A nanobody against a FluMu N-terminal domain protein

The target is a Mu-like prophage FluMu N-terminal domain-containing protein from Stappiaceae.

Target sequence: MTTASKTKATATKSAPAQSEADQPKMALRITAKPSGGFRRCGVHHPAEQVDHPEGRFSAAQIRTLKSEANLVVHEL

Starting nanobody, numbered sequentially like the target: DVQLQESGGGLVQAGGSLRLSCAASGSVNDFQQIGWWRQAPGKEREFVARIYFIIHRALADSVKGRFTISIDSAENTLALQMNRLKPEDTAVYYCFAYYLREYWGQGTQVTVSS

A model of the two together, with the target as the first chain:
Amino acid sequence: MTTASKTKATATKSAPAQSEADQPKMALRITAKPSGGFRRCGVHHPAEQVDHPEGRFSAAQIRTLKSEANLVVHEL
Amino acid sequence: DVQLQESGGGLVQAGGSLRLSCAASGSVNDFQQIGWWRQAPGKEREFVARIYFIIHRALADSVKGRFTISIDSAENTLALQMNRLKPEDTAVYYCFAYYLREYWGQGTQVTVSS
């Protein structure tokens, strides 16, 4: 979440309670196979693992993402 | 690489309103997180508001009910509407984005006079 992404500049000592109370539940883990990433369902997916929250994609979009040969997709 | 440019800072009297904008070079729809942090003189940078994956908003308790965070997809910008401003809101406000790594804007000064 924001802890790693907002490291030293975040002054983590002052942030944790707000972050924890409002953090979304992650539902889908996606990694693109091409090294330059791959755009699908309106998002450019990088060649690094990214977790997406519940509600980011519709059920139909999730089926599309899971069937996309250029993506590795895991439900969480 | 993502570049972020803040605008809209300035001097305002207590009780007033100010709207900050942040223009992003990458598509805001791709960001895992985008938001606002602020740093007052002599203090550590603190969280103000953020949006996770364009759908989940969170605000610091100190600004809830006064500040509103929003994304304008057509303009590819992030906004922070600040109402009922107080002198303790005086700080440099930084646009922040996370897409695999952190990106920060240069900051815009907000000064609230009593």

Every structure and binding outcome described here comes from computation, not from measurement.

We begin with the binder mutations I54->M + L100->V, and the variant ranks higher than the starting design. In CDR2, I54 rests against target R56, whereas methionine only grazes it. In CDR3, L100 reaches target P46 and E48, and the shorter valine keeps just P46. The pose shifts, and binder F53 lets go of target M26. These thinner contacts do not explain the gain, but both mutations carry forward into what we call the parent sequence, the best design so far.

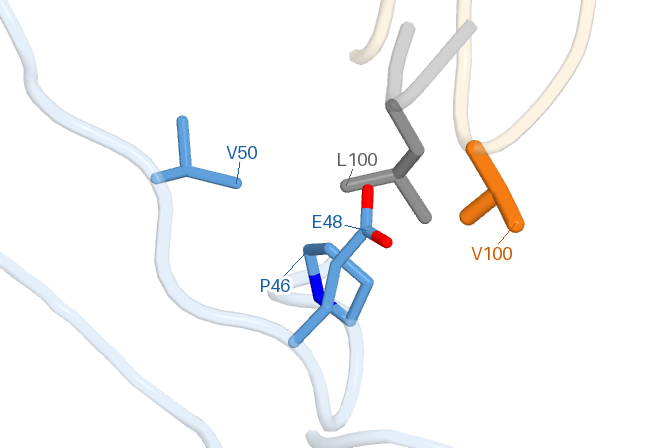
L100->V beside target P46, E48 and V50, with the old side chain gray, the new one orange and target residues blue. In every panel, a dashed line is a polar contact in that particular model; the discussion ignores those that don't recur across predictions.

Next comes F53->S + R101->F, which ranks far lower than the parent. Binder F53 lies against target V50, H52 and P53, with a backbone hydrogen bond to R56, while R101 in CDR3 has no lasting contact. The variant has no reliable pose. Serine cannot cover the surface that an aromatic ring does, so position 53 is the likelier cause.

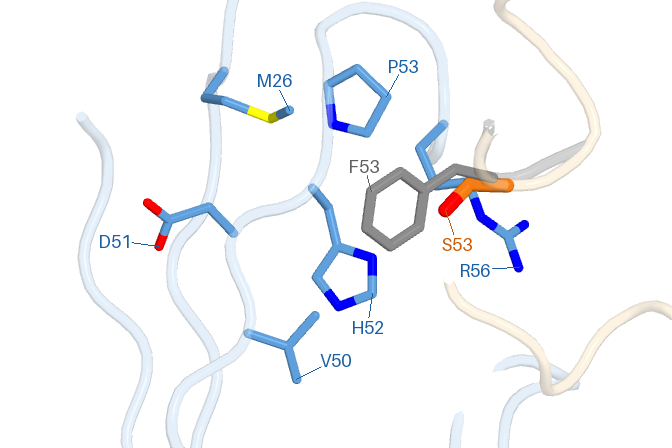
F53->S laid onto the parent pose, near target V50, H52, P53 and R56.

With D30->G + Q32->Y + Y98->T, the modelled interface deteriorates sharply. In CDR1, D30 forms a salt bridge with target R39, leans on H44 and hydrogen-bonds to its backbone. Binder Q32 touches target V50, and Y98 in CDR3 brushes E48. Glycine has no side chain to pair with an arginine, which may be why no dependable pose emerges, though the other two mutations could contribute.

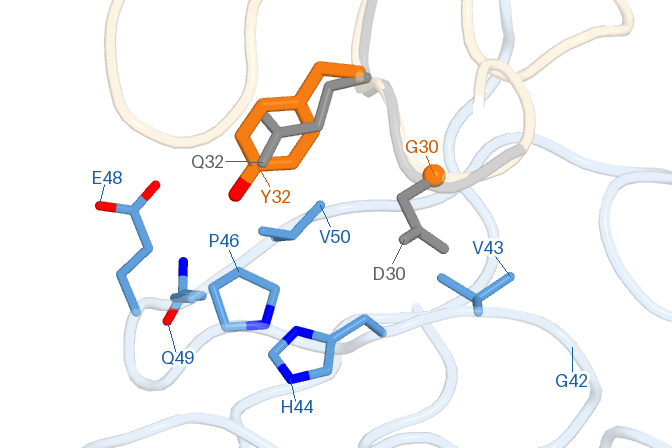
D30->G + Q32->Y laid onto the parent pose, near target H44, P46 and V50.

The variant Y52->E + I55->N + E102->W is far inferior by the score. Binder Y52 sits against target P24 and I55 against P53 and G55, while E102 has no settled partner. Prolines offer nonpolar rings, so putting charged or polar groups against them plausibly weakens the packing. The variant cannot be placed with confidence.

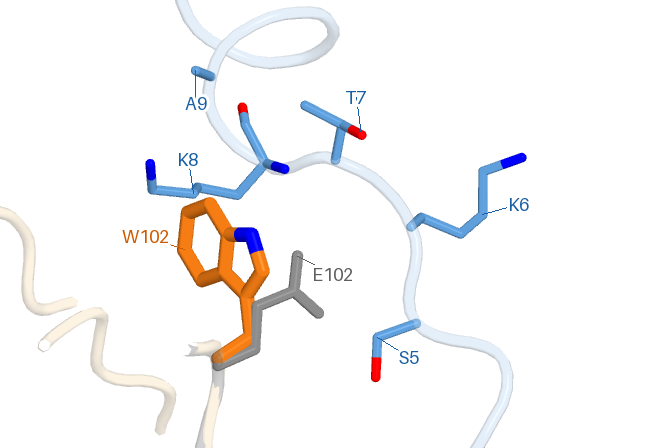
E102->W laid onto the parent pose, near target S5 through A9.

Now take Q32->M + R101->L, a pair expected to hurt binding. Only Q32 has a steady contact, with target V50. Methionine might seem a natural neighbour for valine, yet the pose becomes uncertain. The contacts do not say whether the missing amide or the missing charge is responsible.

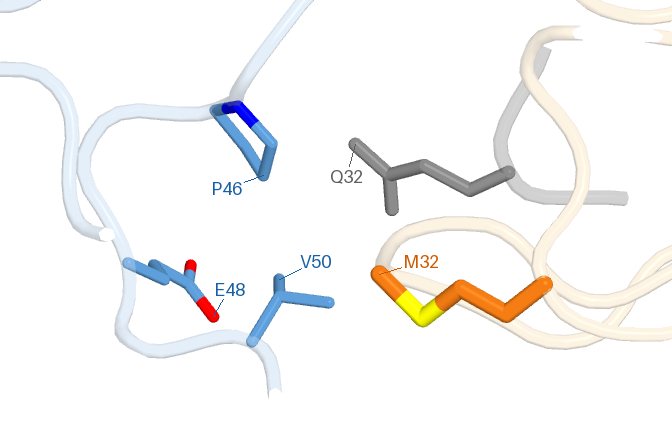
Q32->M beside target P46, E48 and V50.

H56->Y + Y98->K + V100->G ranks lower than the parent. Binder H56 lies against target P24 and P53, V100 meets P46, and Y98 just reaches E48. Glycine removes the side chain that covers P46, and tyrosine may be too bulky beside the other two prolines. With no trustworthy pose, both remain inferences.

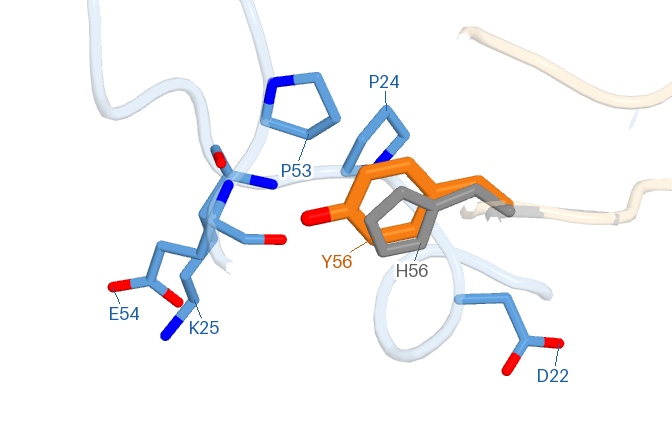
H56->Y laid onto the parent pose, near target P24, P53 and E54.

When we make F53->Q + M54->Y, the score is far inferior. Glutamine replaces the ring that covers target V50, H52 and P53, and tyrosine replaces a light touch on R56. No clear pose results. An aromatic ring can stack on arginine in principle, but nothing here suggests that this offsets a polar residue at binder position 53.

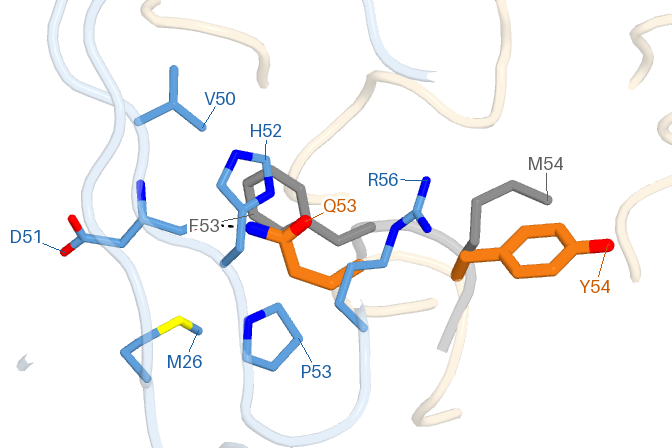
F53->Q + M54->Y beside target V50, H52, P53 and R56.

The pair D30->S + M54->F is expected to hurt considerably. Serine can still form hydrogen bonds, but it lacks the charge that D30 offers target R39, and the pose is unresolved. Losing the salt bridge is a reasonable explanation, although phenylalanine may also fit poorly where M54 skims target R56.

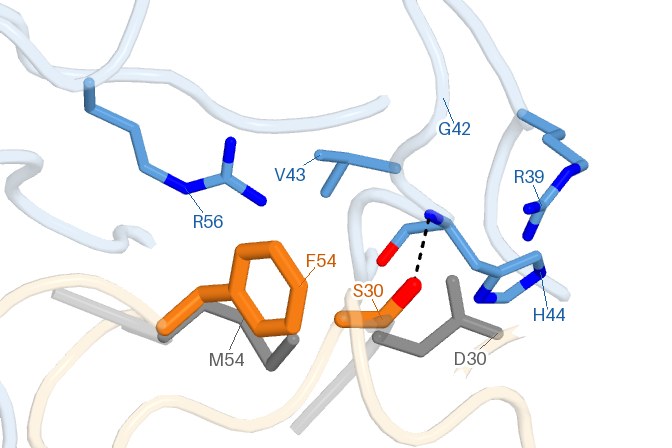
D30->S + M54->F beside target R39, H44 and R56.

With F31->L + H56->L + F96->Q, the modelled interface improves. Binder L56 meets target P24 and P53, as histidine did, and the pose shifts. A fully nonpolar side chain may suit those proline rings better. Positions 31 in CDR1 and 96 in CDR3 make no steady contact before or after, but they could influence loop shape, so the credit stays with the group. All three join the parent sequence.

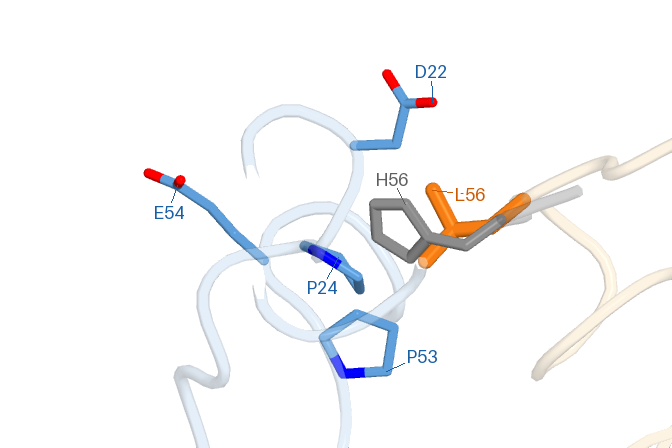
H56->L beside target D22, P24, P53 and E54.

I55->G + L56->H ranks far below this new parent. Binder I55 spans target P53, G55 and R56, and L56 covers P24 and P53. The variant finds no convincing pose. Histidine at 56 was compatible with earlier poses, which points toward removal of the isoleucine side chain as the larger problem.

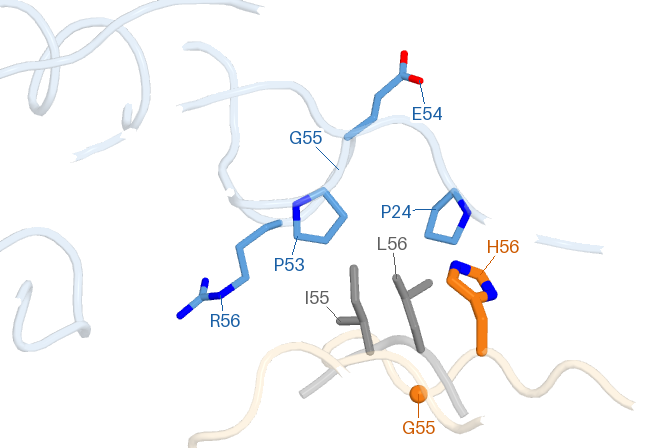
I55->G + L56->H beside target P24, P53, G55 and R56.

We turn to Y52->N + R57->T, both in CDR2, and the variant is far superior by the score. Binder Y52 had been resting on target Q18, whereas asparagine only brushes P16 and A17. Position 57 has no steady contact in either form. The pose shifts, and in this model binder Q33 and Y98 lie against target P16, E102 reaches T12 and S14, and R50 forms a salt bridge with D22. Perhaps the smaller residues leave room for this N-terminal stretch of the target, though neither mutation is tested alone. Both enter the parent sequence.

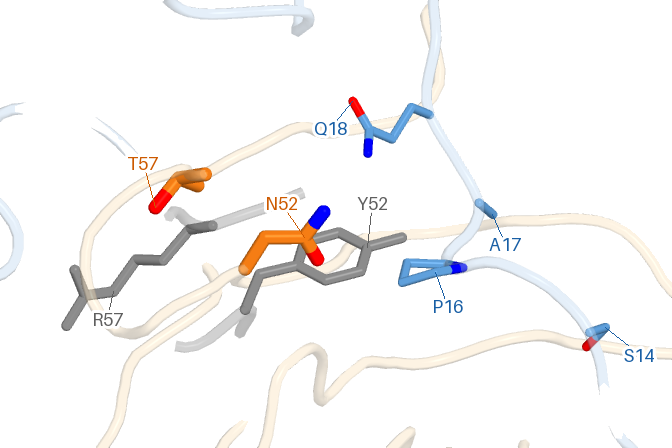
Y52->N + R57->T beside target S14, P16, A17 and Q18.

Under D30->S + F53->V, the modelled interface deteriorates badly. Serine gives up the charge facing target R39. Valine stays hydrophobic, but is probably too small to span target V50, H52 and P53. There is no reliable pose, and the two losses cannot be separated.

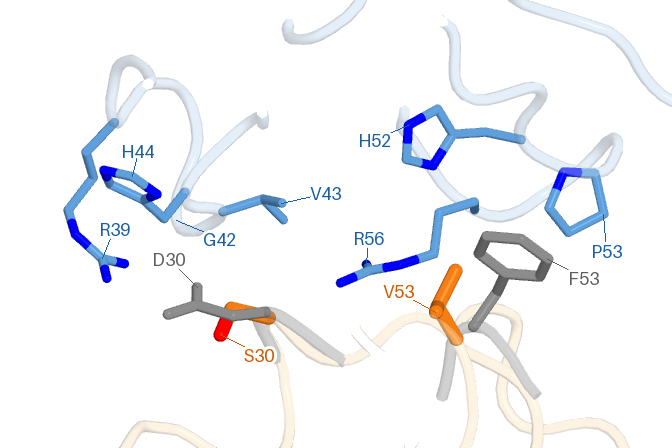
D30->S + F53->V laid onto the parent pose, near target R39, H44, H52 and P53.

Y98->R + V100->P, both in CDR3, ranks much lower. Binder Y98 lies along target S14, A15 and P16, whereas arginine holds no steady contact. V100 touches target P46 and E48, and proline retains only E48. The pose moves, and binder Q33 also loses target P16. A broad ring seems to suit these small residues better than a flexible charged chain, and proline may additionally constrain the loop.

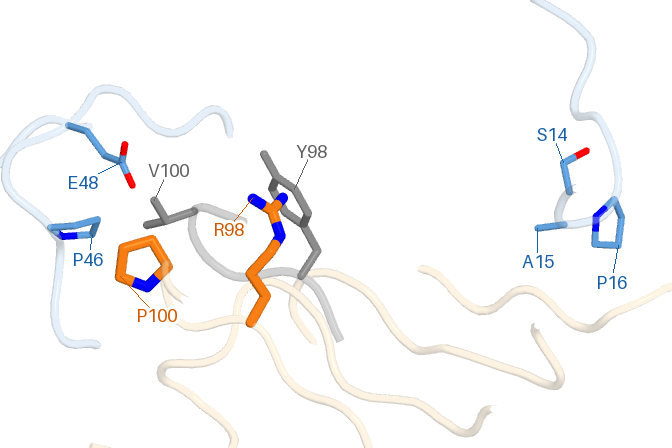
Y98->R + V100->P beside target S14, A15, P16, P46 and E48.

The mutations R50->D + M54->E are expected to hurt a great deal. In CDR2, R50 pairs with target D22, so aspartate would replace an attraction with a likely repulsion. M54 now rests on target R56, and although glutamate could in principle pair with that arginine, no dependable pose appears.

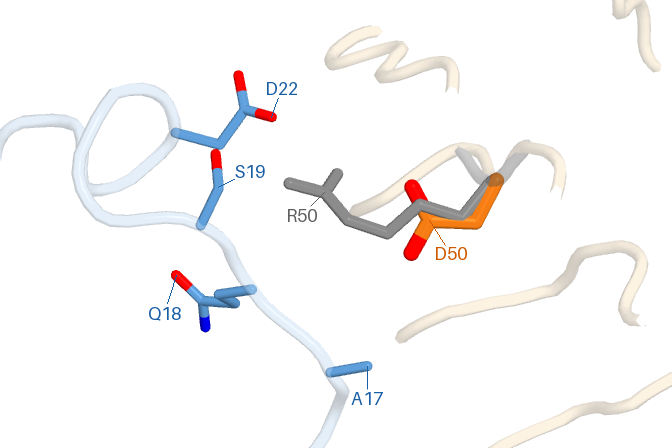
R50->D laid onto the parent pose, near target A17, Q18, S19 and D22.

For N52->Y + Y98->Q + E102->Q, the score is far inferior. Tyrosine restores bulk where N52 brushes target P16 and A17. Binder Y98 loses the ring that covers target S14 through P16, and E102, which touches T12 and hydrogen-bonds to S14, loses its charge. The pose is uncertain, and any of the three could disturb this shared stretch.

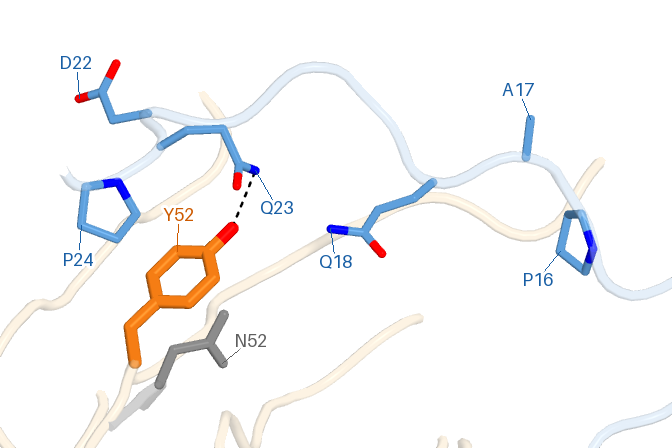
N52->Y beside target P16, A17, Q18 and D22.

Q32->T + F53->L + E102->R ranks far lower than the parent. Threonine shortens the binder's reach toward target V50, leucine removes the flat ring against V50, H52 and P53, and arginine reverses the charge beside T12 and S14. The complex cannot be modelled confidently. Hydrophobicity alone may be insufficient at position 53, but the accompanying mutations leave that open.

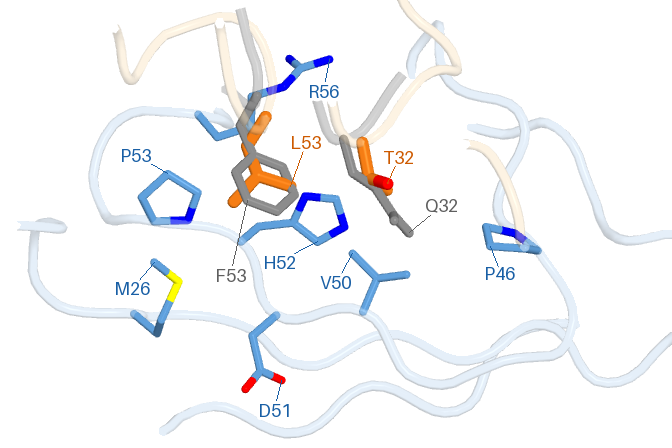
Q32->T + F53->L beside target V50, H52, P53 and R56.

With Q32->Y + Q33->E in CDR1, the modelled interface deteriorates severely. These glutamines rest on target V50 and P16, respectively. Tyrosine may crowd the valine, and glutamate brings a charge to a proline that cannot balance it. No reliable pose is available to distinguish the two.

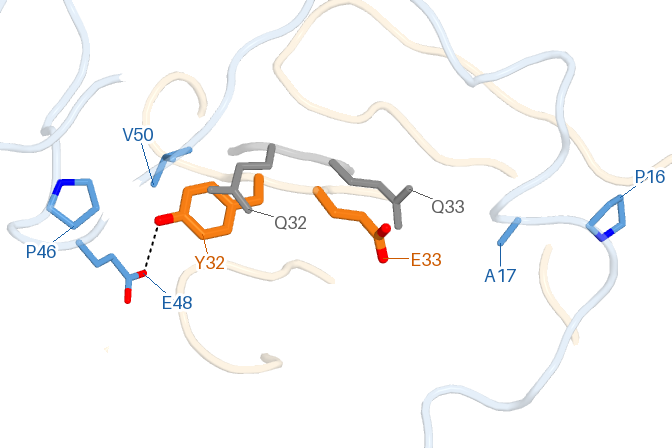
Q32->Y + Q33->E beside target P16, A17 and V50.

The best design overall is the parent that emerged from Y52->N + R57->T. It carries F31->L + Y52->N + I54->M + H56->L + R57->T + F96->Q + L100->V, ranks far higher than the start, and has a confidently predicted interface.

Final sequence: DVQLQESGGGLVQAGGSLRLSCAASGSVNDLQQIGWWRQAPGKEREFVARINFMILTALADSVKGRFTISIDSAENTLALQMNRLKPEDTAVYYCQAYYVREYWGQGTQVTVSS

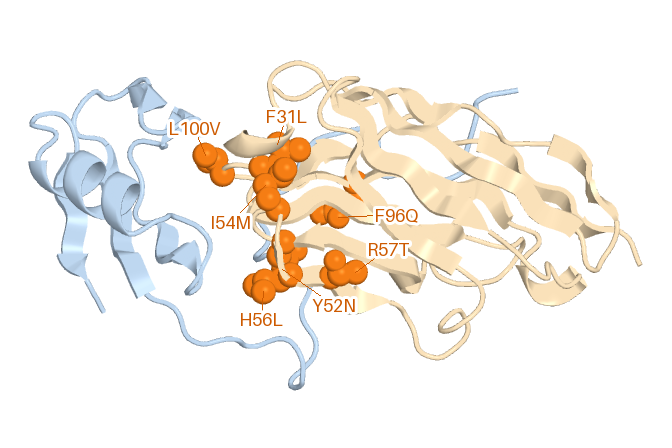
The final complex, with the target pale blue, the binder pale orange and side chains that differ from the start as orange spheres.

So what does this target want from a binder? The predictions favor an acidic residue at binder position 30, paired with target R39 and hydrogen-bonded to the H44 backbone. They favor a hydrophobic CDR2, with an aromatic F53 over target V50, H52 and P53, and with M54, I55 and L56 covering R56, P53 and P24. Binder N29 and Y99, never varied, add hydrogen bonds to target R56 and H44, while V100 covers P46 and E48.

Along the target's N-terminal stretch, the models favor a basic binder R50 opposite D22, an aromatic Y98 over S14 through P16, and E102 as a hydrogen-bond partner for S14. They also favor keeping binder Q32 and Q33, and the small polar pair N52 and T57.

The predictions argue against removing the charge at binder position 30 or reversing it at 50, against smaller or polar residues at 53 and 55, against giving up the ring at 98, and against glycine or proline at 100. Because every variant combines mutations, these preferences are inferred from groups of changes, and whether any of the designs really binds remains unknown.